Researcher: The target is an HPt domain-containing protein from Psychrobacter, and the site lies mostly on its helices.

Target sequence: MDDTTNNNMLGQTDEEIINHEQFEDMRDLLEEDFVDLIQVYFADSKQRVAALRIAHQKDDNANGFETAHALKGASANLGTTQLVRLSSQLQEYCRERRINEQAVLIEDIAIALHRAEQEINQRLGQ

Starting nanobody: QVQLQESGGGLVQPGGSLRLSCAASGSLSNFLLMGWYRQAPGKQRELVAAISRRGRTGYADSVKGRFTISRDNAKNTVYLQMNSLKPEDTAVYYCTALRLTTTREYWGQGTQVTVSS

Backbone model:
């Protein structure tokens, strides 16, 4: 597990952005409903990143914890494994009441979300 | 909120059959995906079978050809027909449901299946 990489936000690492098998299994099961899940996931996840920035600004570890937890769960279902790891790290820092130190991690999450969206759009032929 | 209640577990001999039921407290159309996980002692939970609200199914390799998942929308119930049961199928079986909004996943309390001679 790479818990300290300072370069994972650049897309230059070998870290898996999306678990291919899990993603394709979900796509196959949901058929045309898969597009709806993808749209909800990214709309909600973008709102969650905005909420994390606010929680950081206010030193609000409780809301940071809940928001990171929700992002982690949604990401696990879709197979966005980089986001699962990063949101899990943030959730733990919030439990330790250290959200005020995590501006870089929150921006890493925002970048990872953008990368996941680009990769998913390519897989959907957009 | 959402409640899932499993039933139909029990003790069965190898080669036998059981049918698990999962009754949901609301319409099955509220869920994109319903399914069954199982957890044997000392092991992690694993997906066994899933069915989408459109009827598409998927199975773990270890149960393919022996287990069949199905749904009855009128009864708000999902079934797992388990045939040719083996001792390695012994586990607690959990019903799960995935809701579209925020991808919230709901779990039942589990039902024990024991395959032993």
């Amino acid at each position: 597990m790479d818990d300290t990489t300072n370069n994972n936000m650049l897309g230059q690492t070998d870290e898996e952005i999306i678990n291919h098998e899990q993603f394709e299994d979900m796509r196959d099961l949901l058929e045309e409903d898969f597009v709806d899940l993808i749209q909800v996931y990214f709309a909600d996840s973008k709102q969650r990143v905005a909420a994390l920035r606010i929680a950081h600004q206010k030193d609000d570890n409780a809301n940071g914890f809940e928001t990171a937890h929700a992002l982690k769960g949604a990401s696990a279902n879709l197979g966005t494994t980089q986001l699962v790891r990063l949101s899990s790290q943030l959730q733990e820092y919030c439990r330790e009441r250290r959200i005020n130190e995590q501006a870089v991690l929150i921006e890493d999450i925002a970048i990872a979300l953008h990368r996941a969206e680009q990769e998913i759009n390519q897989r959907l032929g957009q | 909120q959402v409640q899932l209640q499993e039933s139909g577990g029990g003790l069965v001999q190898p080669g036998g059959s059981l049918r698990l039921s999962c009754a949901a407290s609301g319409s099955l159309s509220n869920f994109l995906l319903m399914g069954w996980y199982r957890q044997a002692p000392g092991k992690q939970r694993e997906l066994v079978a899933a069915i989408s609200r459109r009827g598409r199914t998927g199975y773990a390799d270890s149960v393919k050809g022996r287990f069949t998942i199905s749904r009855d929308n009128a009864k708000n119930t999902v079934y797992l027909q388990m045939n040719s049961l083996k001792p390695e199928d012994t586990a607690v079986y959990y019903c799960t449901a995935l809701r579209l909004t925020t991808t919230r996943e709901y779990w039942g309390q589990g039902t024990q299946v024991t395959v032993s001679s």

Modeller: The structures and binding effects here all come from computation, not measurement. Numbering is sequential along each chain. Changes are always in the binder, and their contact partners belong to the target. Each variant is built on and compared with the baseline, the best design so far.

Researcher: Is Leu98Trp/Leu100Ile beneficial, detrimental, or neutral?

Modeller: Detrimental, by prediction. In CDR3, Trp98 settles against Leu37 and Asn77, but Ile100 only grazes Val40, where leucine rested on Asp36, Leu37 and Val40. That loss may outweigh the gains, which include hydrogen bonds further along the loop.

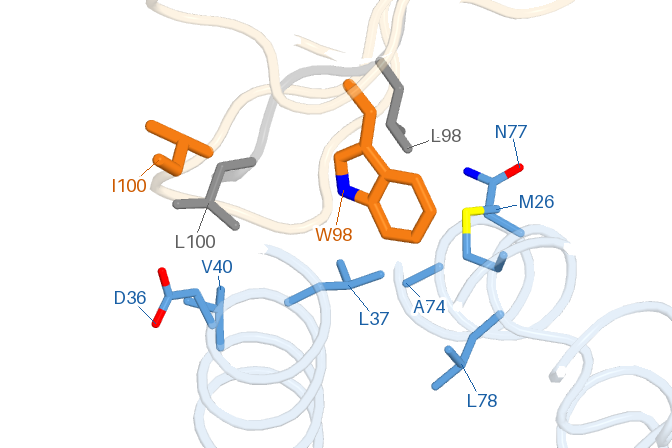
Leu98Trp/Leu100Ile near target Leu37, Val40 and Asn77, with old side chains gray, new ones orange and target residues blue. In every panel, a dashed line is a polar contact in that particular model; a bond that most other predictions lack is treated as absent in the text.

Researcher: Is the effect of Leu98Ser/Thr102Asn on affinity positive, negative, or null?

Modeller: Negative, as modelled. Ser98 loses a faint contact with Asn77, and Asn102 stays peripheral. CDR3 gains hydrogen bonds, but binder Leu100 stops packing against Leu37 and Val40, possibly the greater cost.

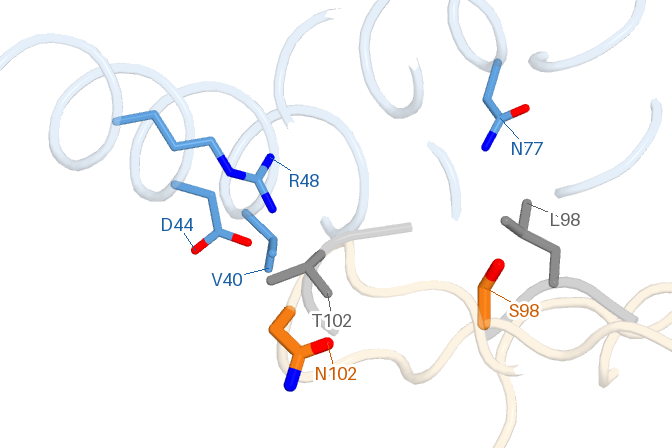
Leu98Ser/Thr102Asn with target Val40, Asp44 and Asn77.

Researcher: How does Leu33Tyr/Thr57Ile/Leu100Ile/Thr102Arg rate?

Modeller: Harmful, the prediction suggests. In CDR1, Tyr33 keeps Leu30 and hydrogen-bonds to Asn77, but gives up Met26 and Leu29. Ile100 again loses packing, while positions 57 and 102 stay marginal. Reduced hydrophobic contact may be responsible.

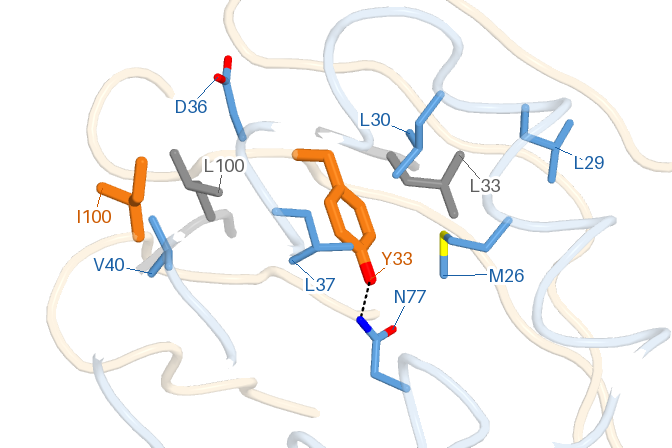
Leu33Tyr/Leu100Ile with target Met26, Leu29, Leu30 and Val40.

Researcher: Does Thr57Gln/Thr103Lys outperform the baseline?

Modeller: No, it is predicted to underperform badly. Thr57 skimmed Leu29, and Thr103 skimmed Leu37, Ala74 and Asn77. The variant cannot be placed reliably on the target, so contacts cannot explain the drop.

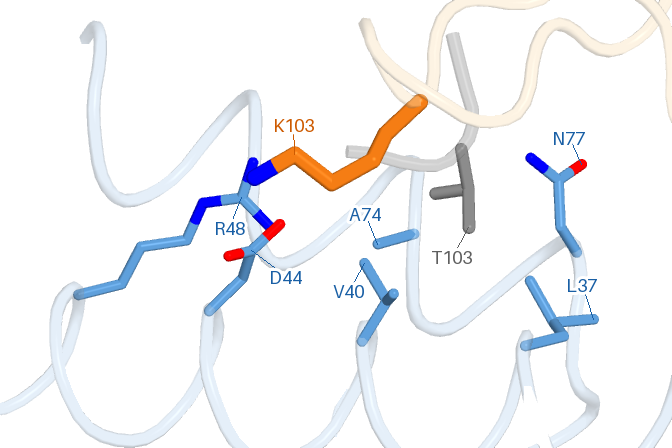
Thr103Lys laid onto the earlier design's pose, near target Leu37, Ala74 and Asn77.

Researcher: Is Leu32Trp/Ser52Arg/Arg56Trp/Thr57Ser deleterious to binding?

Modeller: Yes, severely so in the predictions, with no dependable bound arrangement. Leu32 lay against Leu30, Asp33 and Leu37, Ser52 hydrogen-bonded to Leu29's backbone, and Arg56 formed salt bridges with Asp28 and Glu31. Added bulk and the loss of those bridges could both matter.

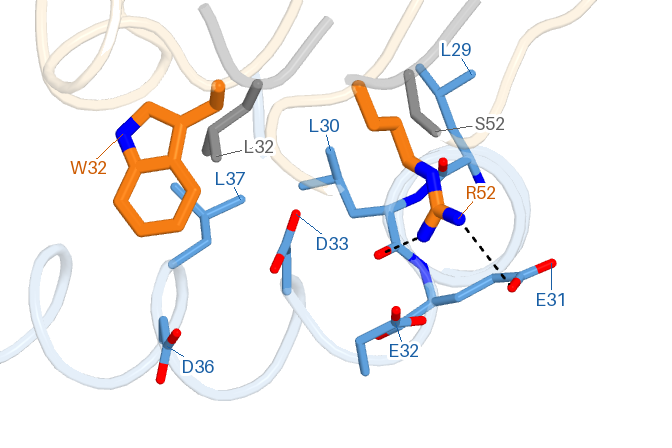
Leu32Trp/Ser52Arg with target Leu29, Leu30 and Asp33.

Researcher: Is Leu33Val/Leu98Pro affinity-enhancing, affinity-reducing, or affinity-neutral?

Modeller: Strongly affinity-reducing, as computed. Leu33 covered Met26, Leu29 and Leu30, while Leu98 brushed Asn77. Proline might distort CDR3, but there is no trustworthy complex to confirm that.

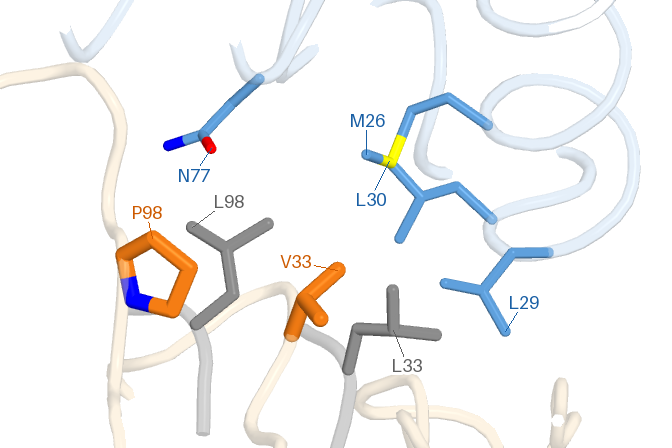
Leu33Val/Leu98Pro with target Met26, Leu29, Leu30 and Asn77.

Researcher: Which label fits Leu32Ile/Leu33Ala/Arg56Lys/Gly58Lys: beneficial, detrimental, or neutral?

Modeller: Beneficial, by prediction, and it becomes the baseline. In CDR2, Lys58 adds packing and a salt bridge with Asp25, where glycine only grazed Leu29. Ile32 keeps leucine's partners, Ala33 sheds packing, and Lys56 holds Asp28's backbone but loses arginine's salt bridges. Reaching another carboxylate may help, though no change is isolated.

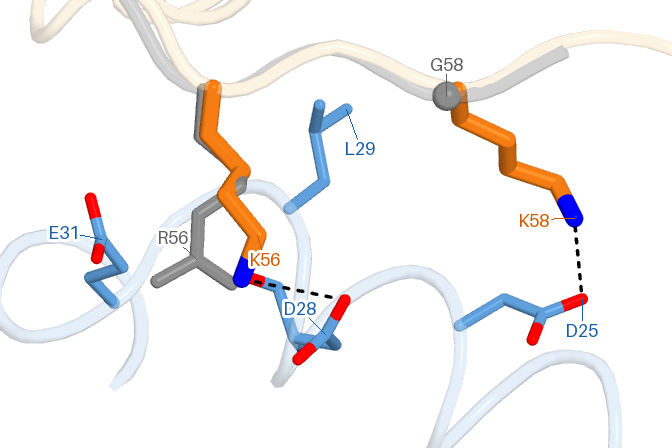
Arg56Lys/Gly58Lys with target Asp25, Asp28 and Glu31.

Researcher: Is the effect of Ile51Val/Arg53Val/Arg54Lys/Leu98Met positive, negative, or null?

Modeller: Strongly negative, as modelled. Val53 loses the salt bridge to Asp33, and Lys54 keeps Asp33 but releases Glu32. Met98 packing against Asn77 and a new bridge from binder Lys56 to Glu31 apparently cannot compensate.

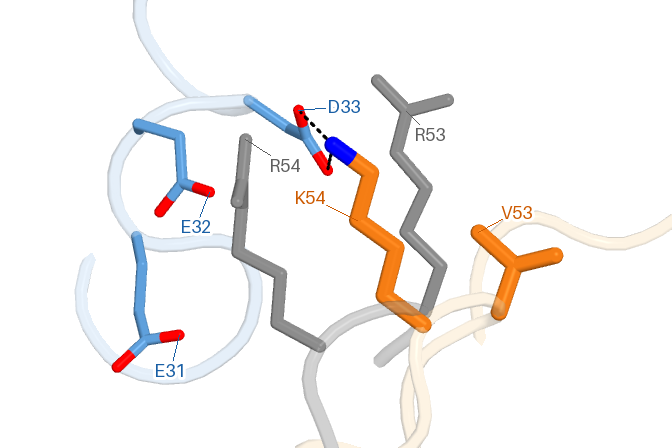
Arg53Val/Arg54Lys with target Glu32 and Asp33.

Researcher: How does Phe31Ile/Glu105Leu rate?

Modeller: Beneficial, the prediction suggests, so both changes carry forward. Position 31 has no lasting contact either way, and position 105 still just brushes Asn77. Binder Thr103 gains packing against Tyr41, but the contacts offer little direct explanation.

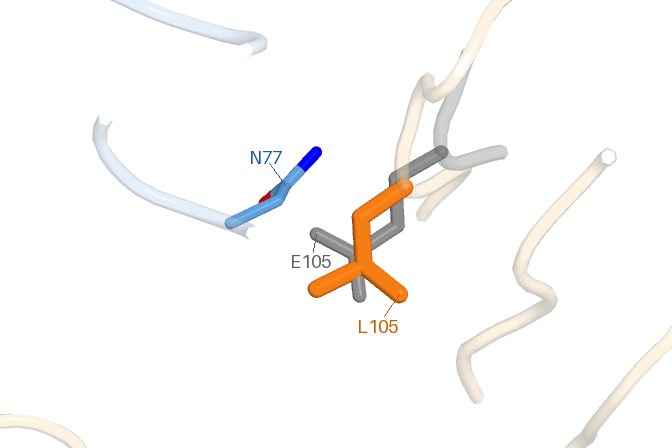
Glu105Leu beside target Asn77.

Researcher: Does Arg54Asn/Lys58Arg outperform the baseline?

Modeller: No, they are predicted to perform alike, so the baseline stays. Asn54 trades bridges to Glu32 and Asp33 for a hydrogen bond to Glu32. Lys58, in this baseline, bridges Asp28 and rests on Leu29, whereas Arg58 bridges both Asp25 and Asp28. Gain and loss may cancel.

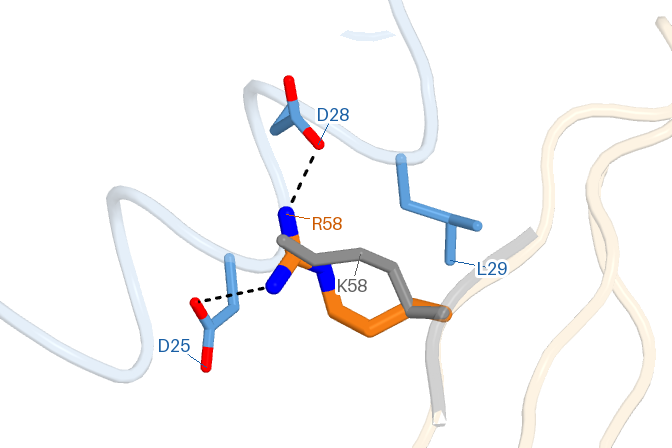
Lys58Arg with target Asp25, Asp28 and Leu29.

Researcher: Is Ala50Leu/Arg53Pro/Leu98Ile/Leu100Phe deleterious?

Modeller: Yes, predicted binding falls sharply, and no convincing placement emerges. Ala50 sat against Leu29, Leu98 against Met26, and Leu100 against Asp36 and Leu37. Crowding is possible, and proline cannot replace Arg53's bridge to Asp33.

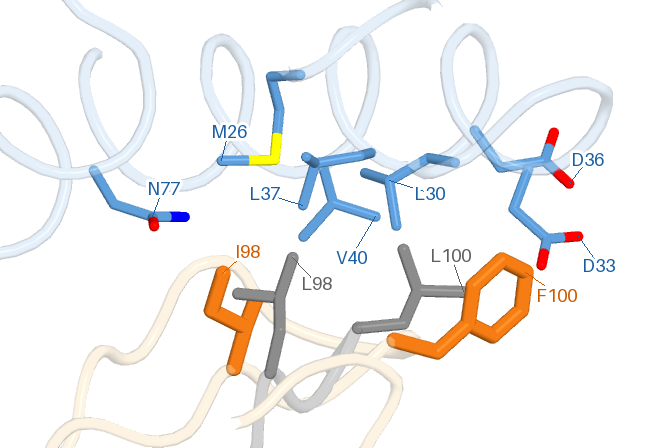
Leu98Ile/Leu100Phe with target Met26, Asp36 and Leu37.

Researcher: Does Thr57Val/Leu100Asp/Thr101Val/Thr103Asn enhance affinity, reduce it, or leave it alone?

Modeller: It reduces computed affinity. Asp100 replaces leucine's packing with a negative charge close to Asp36, probably causing repulsion. Asn103 gains a hydrogen bond to Ala74's backbone but loses Val40. Both new valines remain peripheral.

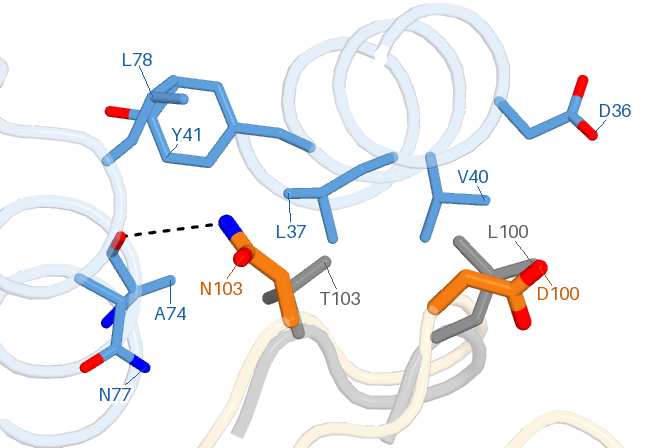
Leu100Asp/Thr103Asn with target Asp36, Val40 and Ala74.

Researcher: Is Ala33Val/Ala50Thr/Ser52Arg/Leu98Val beneficial, detrimental, or neutral?

Modeller: Very detrimental, by prediction. The binder's small Ala33, Ala50 and Ser52 all lay near Leu29, and larger residues may not fit together there. The variant's position is too uncertain to tell.

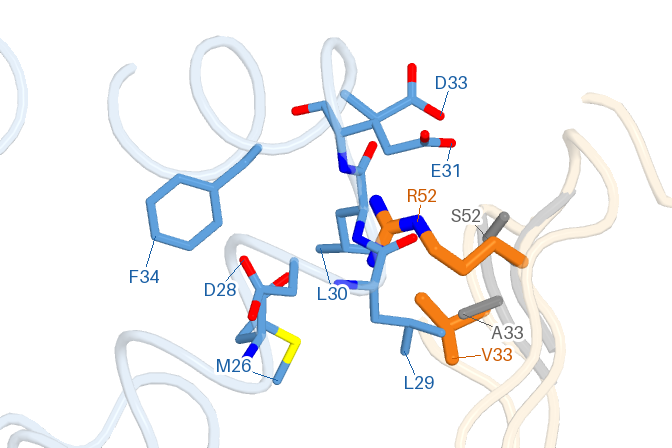
Ala33Val/Ser52Arg laid onto the earlier design's pose, near target Leu29 and Leu30.

Researcher: Is the effect of Lys56His/Thr57Val/Leu100Ile/Thr103Ile positive, negative, or null?

Modeller: Negative, as modelled. His56 hydrogen-bonds to Glu31 but loses Leu29 and Asp28's backbone. Ile100 keeps its partners this time, and Ile103 adds Ala74. A mostly uncharged histidine may suit this acidic patch less well than lysine.

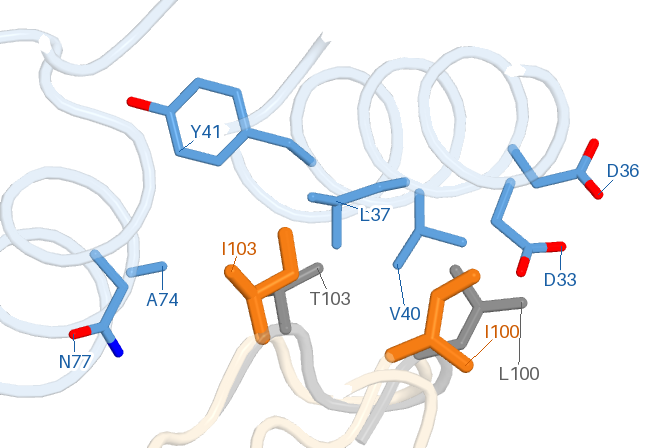
Leu100Ile/Thr103Ile with target Asp36, Leu37 and Ala74.

Researcher: How does Ile32Leu/Lys56Arg/Leu100Arg/Thr101Ser rate?

Modeller: Harmful, the prediction suggests. Arg56 bridges Asp28 and Glu31, and Arg100 bridges Asp36 but leaves Leu37. Leu32 exchanges Leu30 for Leu37. The contacts give no clear cause, and extra salt bridges evidently guarantee nothing.

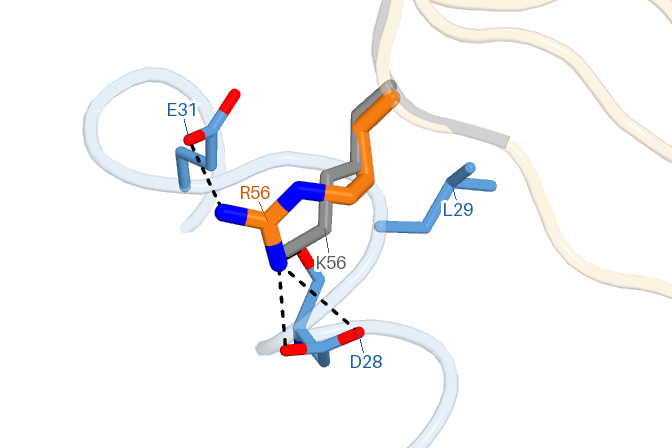
Lys56Arg with target Asp28, Leu29 and Glu31.

Researcher: Does Arg99Asp/Thr103Val outperform the baseline?

Modeller: Yes, it is predicted to outperform, and becomes the baseline. Val103 keeps Leu37, Val40, Tyr41 and the backbone hydrogen bond to Asn77, and adds Ala74. Swapping a hydroxyl for a methyl plausibly suits this nonpolar patch. Asp99 grazes Leu37, where arginine had no stable contact, and binder Lys56 gains a bridge to Asp28, so either change could contribute.

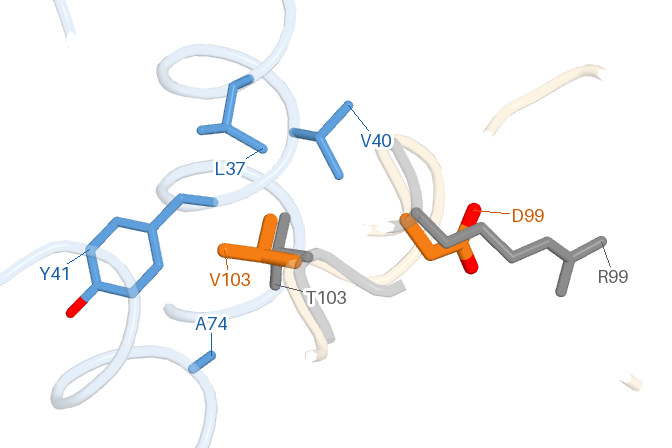
Arg99Asp/Thr103Val with target Leu37, Val40, Tyr41 and Ala74.

Researcher: Is Arg53Ile/Asp99Gly deleterious?

Modeller: Yes, in the predictions. Ile53 forfeits the salt bridge to Asp33, and binder Ile32 loses its packing there too. Gly99 still only grazes Leu37, so the missing charge pair seems the likelier cause.

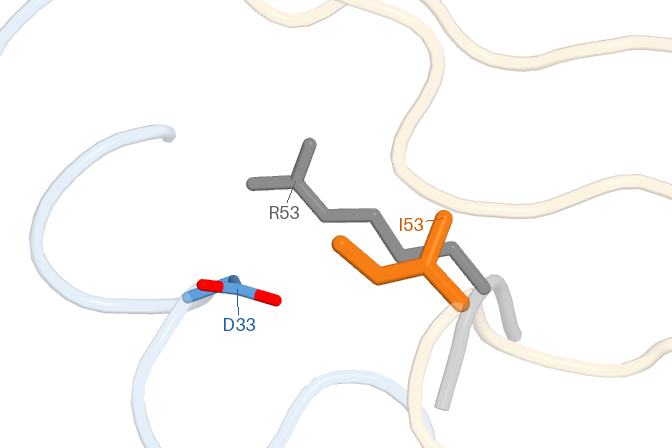
Arg53Ile beside target Asp33.

Researcher: Is Arg53Lys/Thr57Ser/Leu100Ser/Leu105Ile affinity-enhancing, affinity-reducing, or affinity-neutral?

Modeller: About neutral, as computed, so the baseline stays. Lys53 preserves the Asp33 bridge. Ser100 gives up packing and binder Val103 loses Val40, perhaps offset by Ile105 settling against Asn77 and binder Leu98 against Leu30.

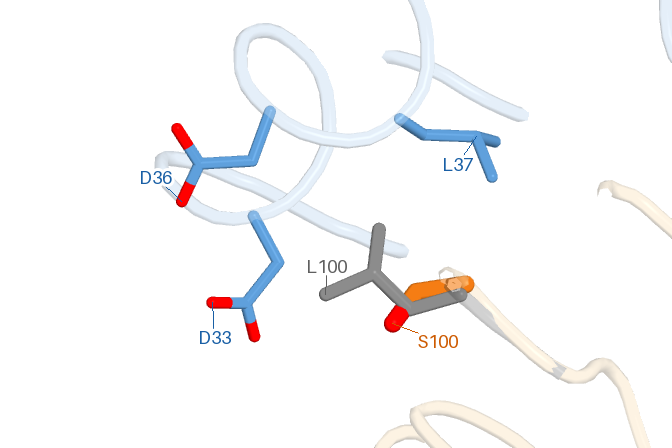
Leu100Ser with target Asp33, Asp36 and Leu37.

Researcher: Which design is best overall?

Modeller: The one carrying Phe31Ile/Leu32Ile/Leu33Ala/Arg56Lys/Gly58Lys/Arg99Asp/Thr103Val/Glu105Leu. It is predicted to bind far better than the start, with a confidently modelled interface.

Final sequence: QVQLQESGGGLVQPGGSLRLSCAASGSLSNIIAMGWYRQAPGKQRELVAAISRRGKTKYADSVKGRFTISRDNAKNTVYLQMNSLKPEDTAVYYCTALDLTTVRLYWGQGTQVTVSS

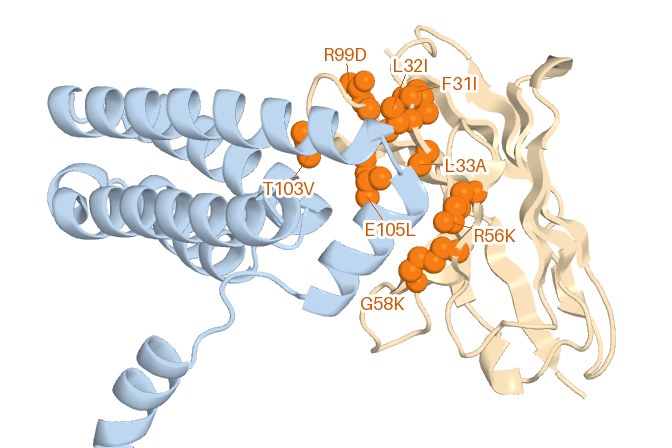
The final complex, with the target pale blue, the binder pale orange and side chains that differ from the start as orange spheres.

Researcher: What does this target want from a binder?

Modeller: The predictions favor a positive CDR2 facing the target's acidic stretch: Arg53 with Asp33, Arg54 with Glu32 and Asp33, Lys56 with Asp28, and Lys58 with Asp25. Lysine appears acceptable at 53, and losing the charge at 54 is tolerated alongside Lys58Arg.

They also favor small residues at binder positions 50 and 52 against Leu29, and moderate aliphatic ones elsewhere: Ile32 on Leu30, Leu100 on Asp36 and Leu37, and Val103 among Leu37, Val40, Tyr41 and Ala74. Serine at 100 is tolerated in one combination.

They disfavor variants that remove the charge at 53, enlarge 50 or 52, replace binder Leu98, put lysine at 103, or bring an acid close to target Asp36. Because the changes always come in groups, each of these preferences remains an inference.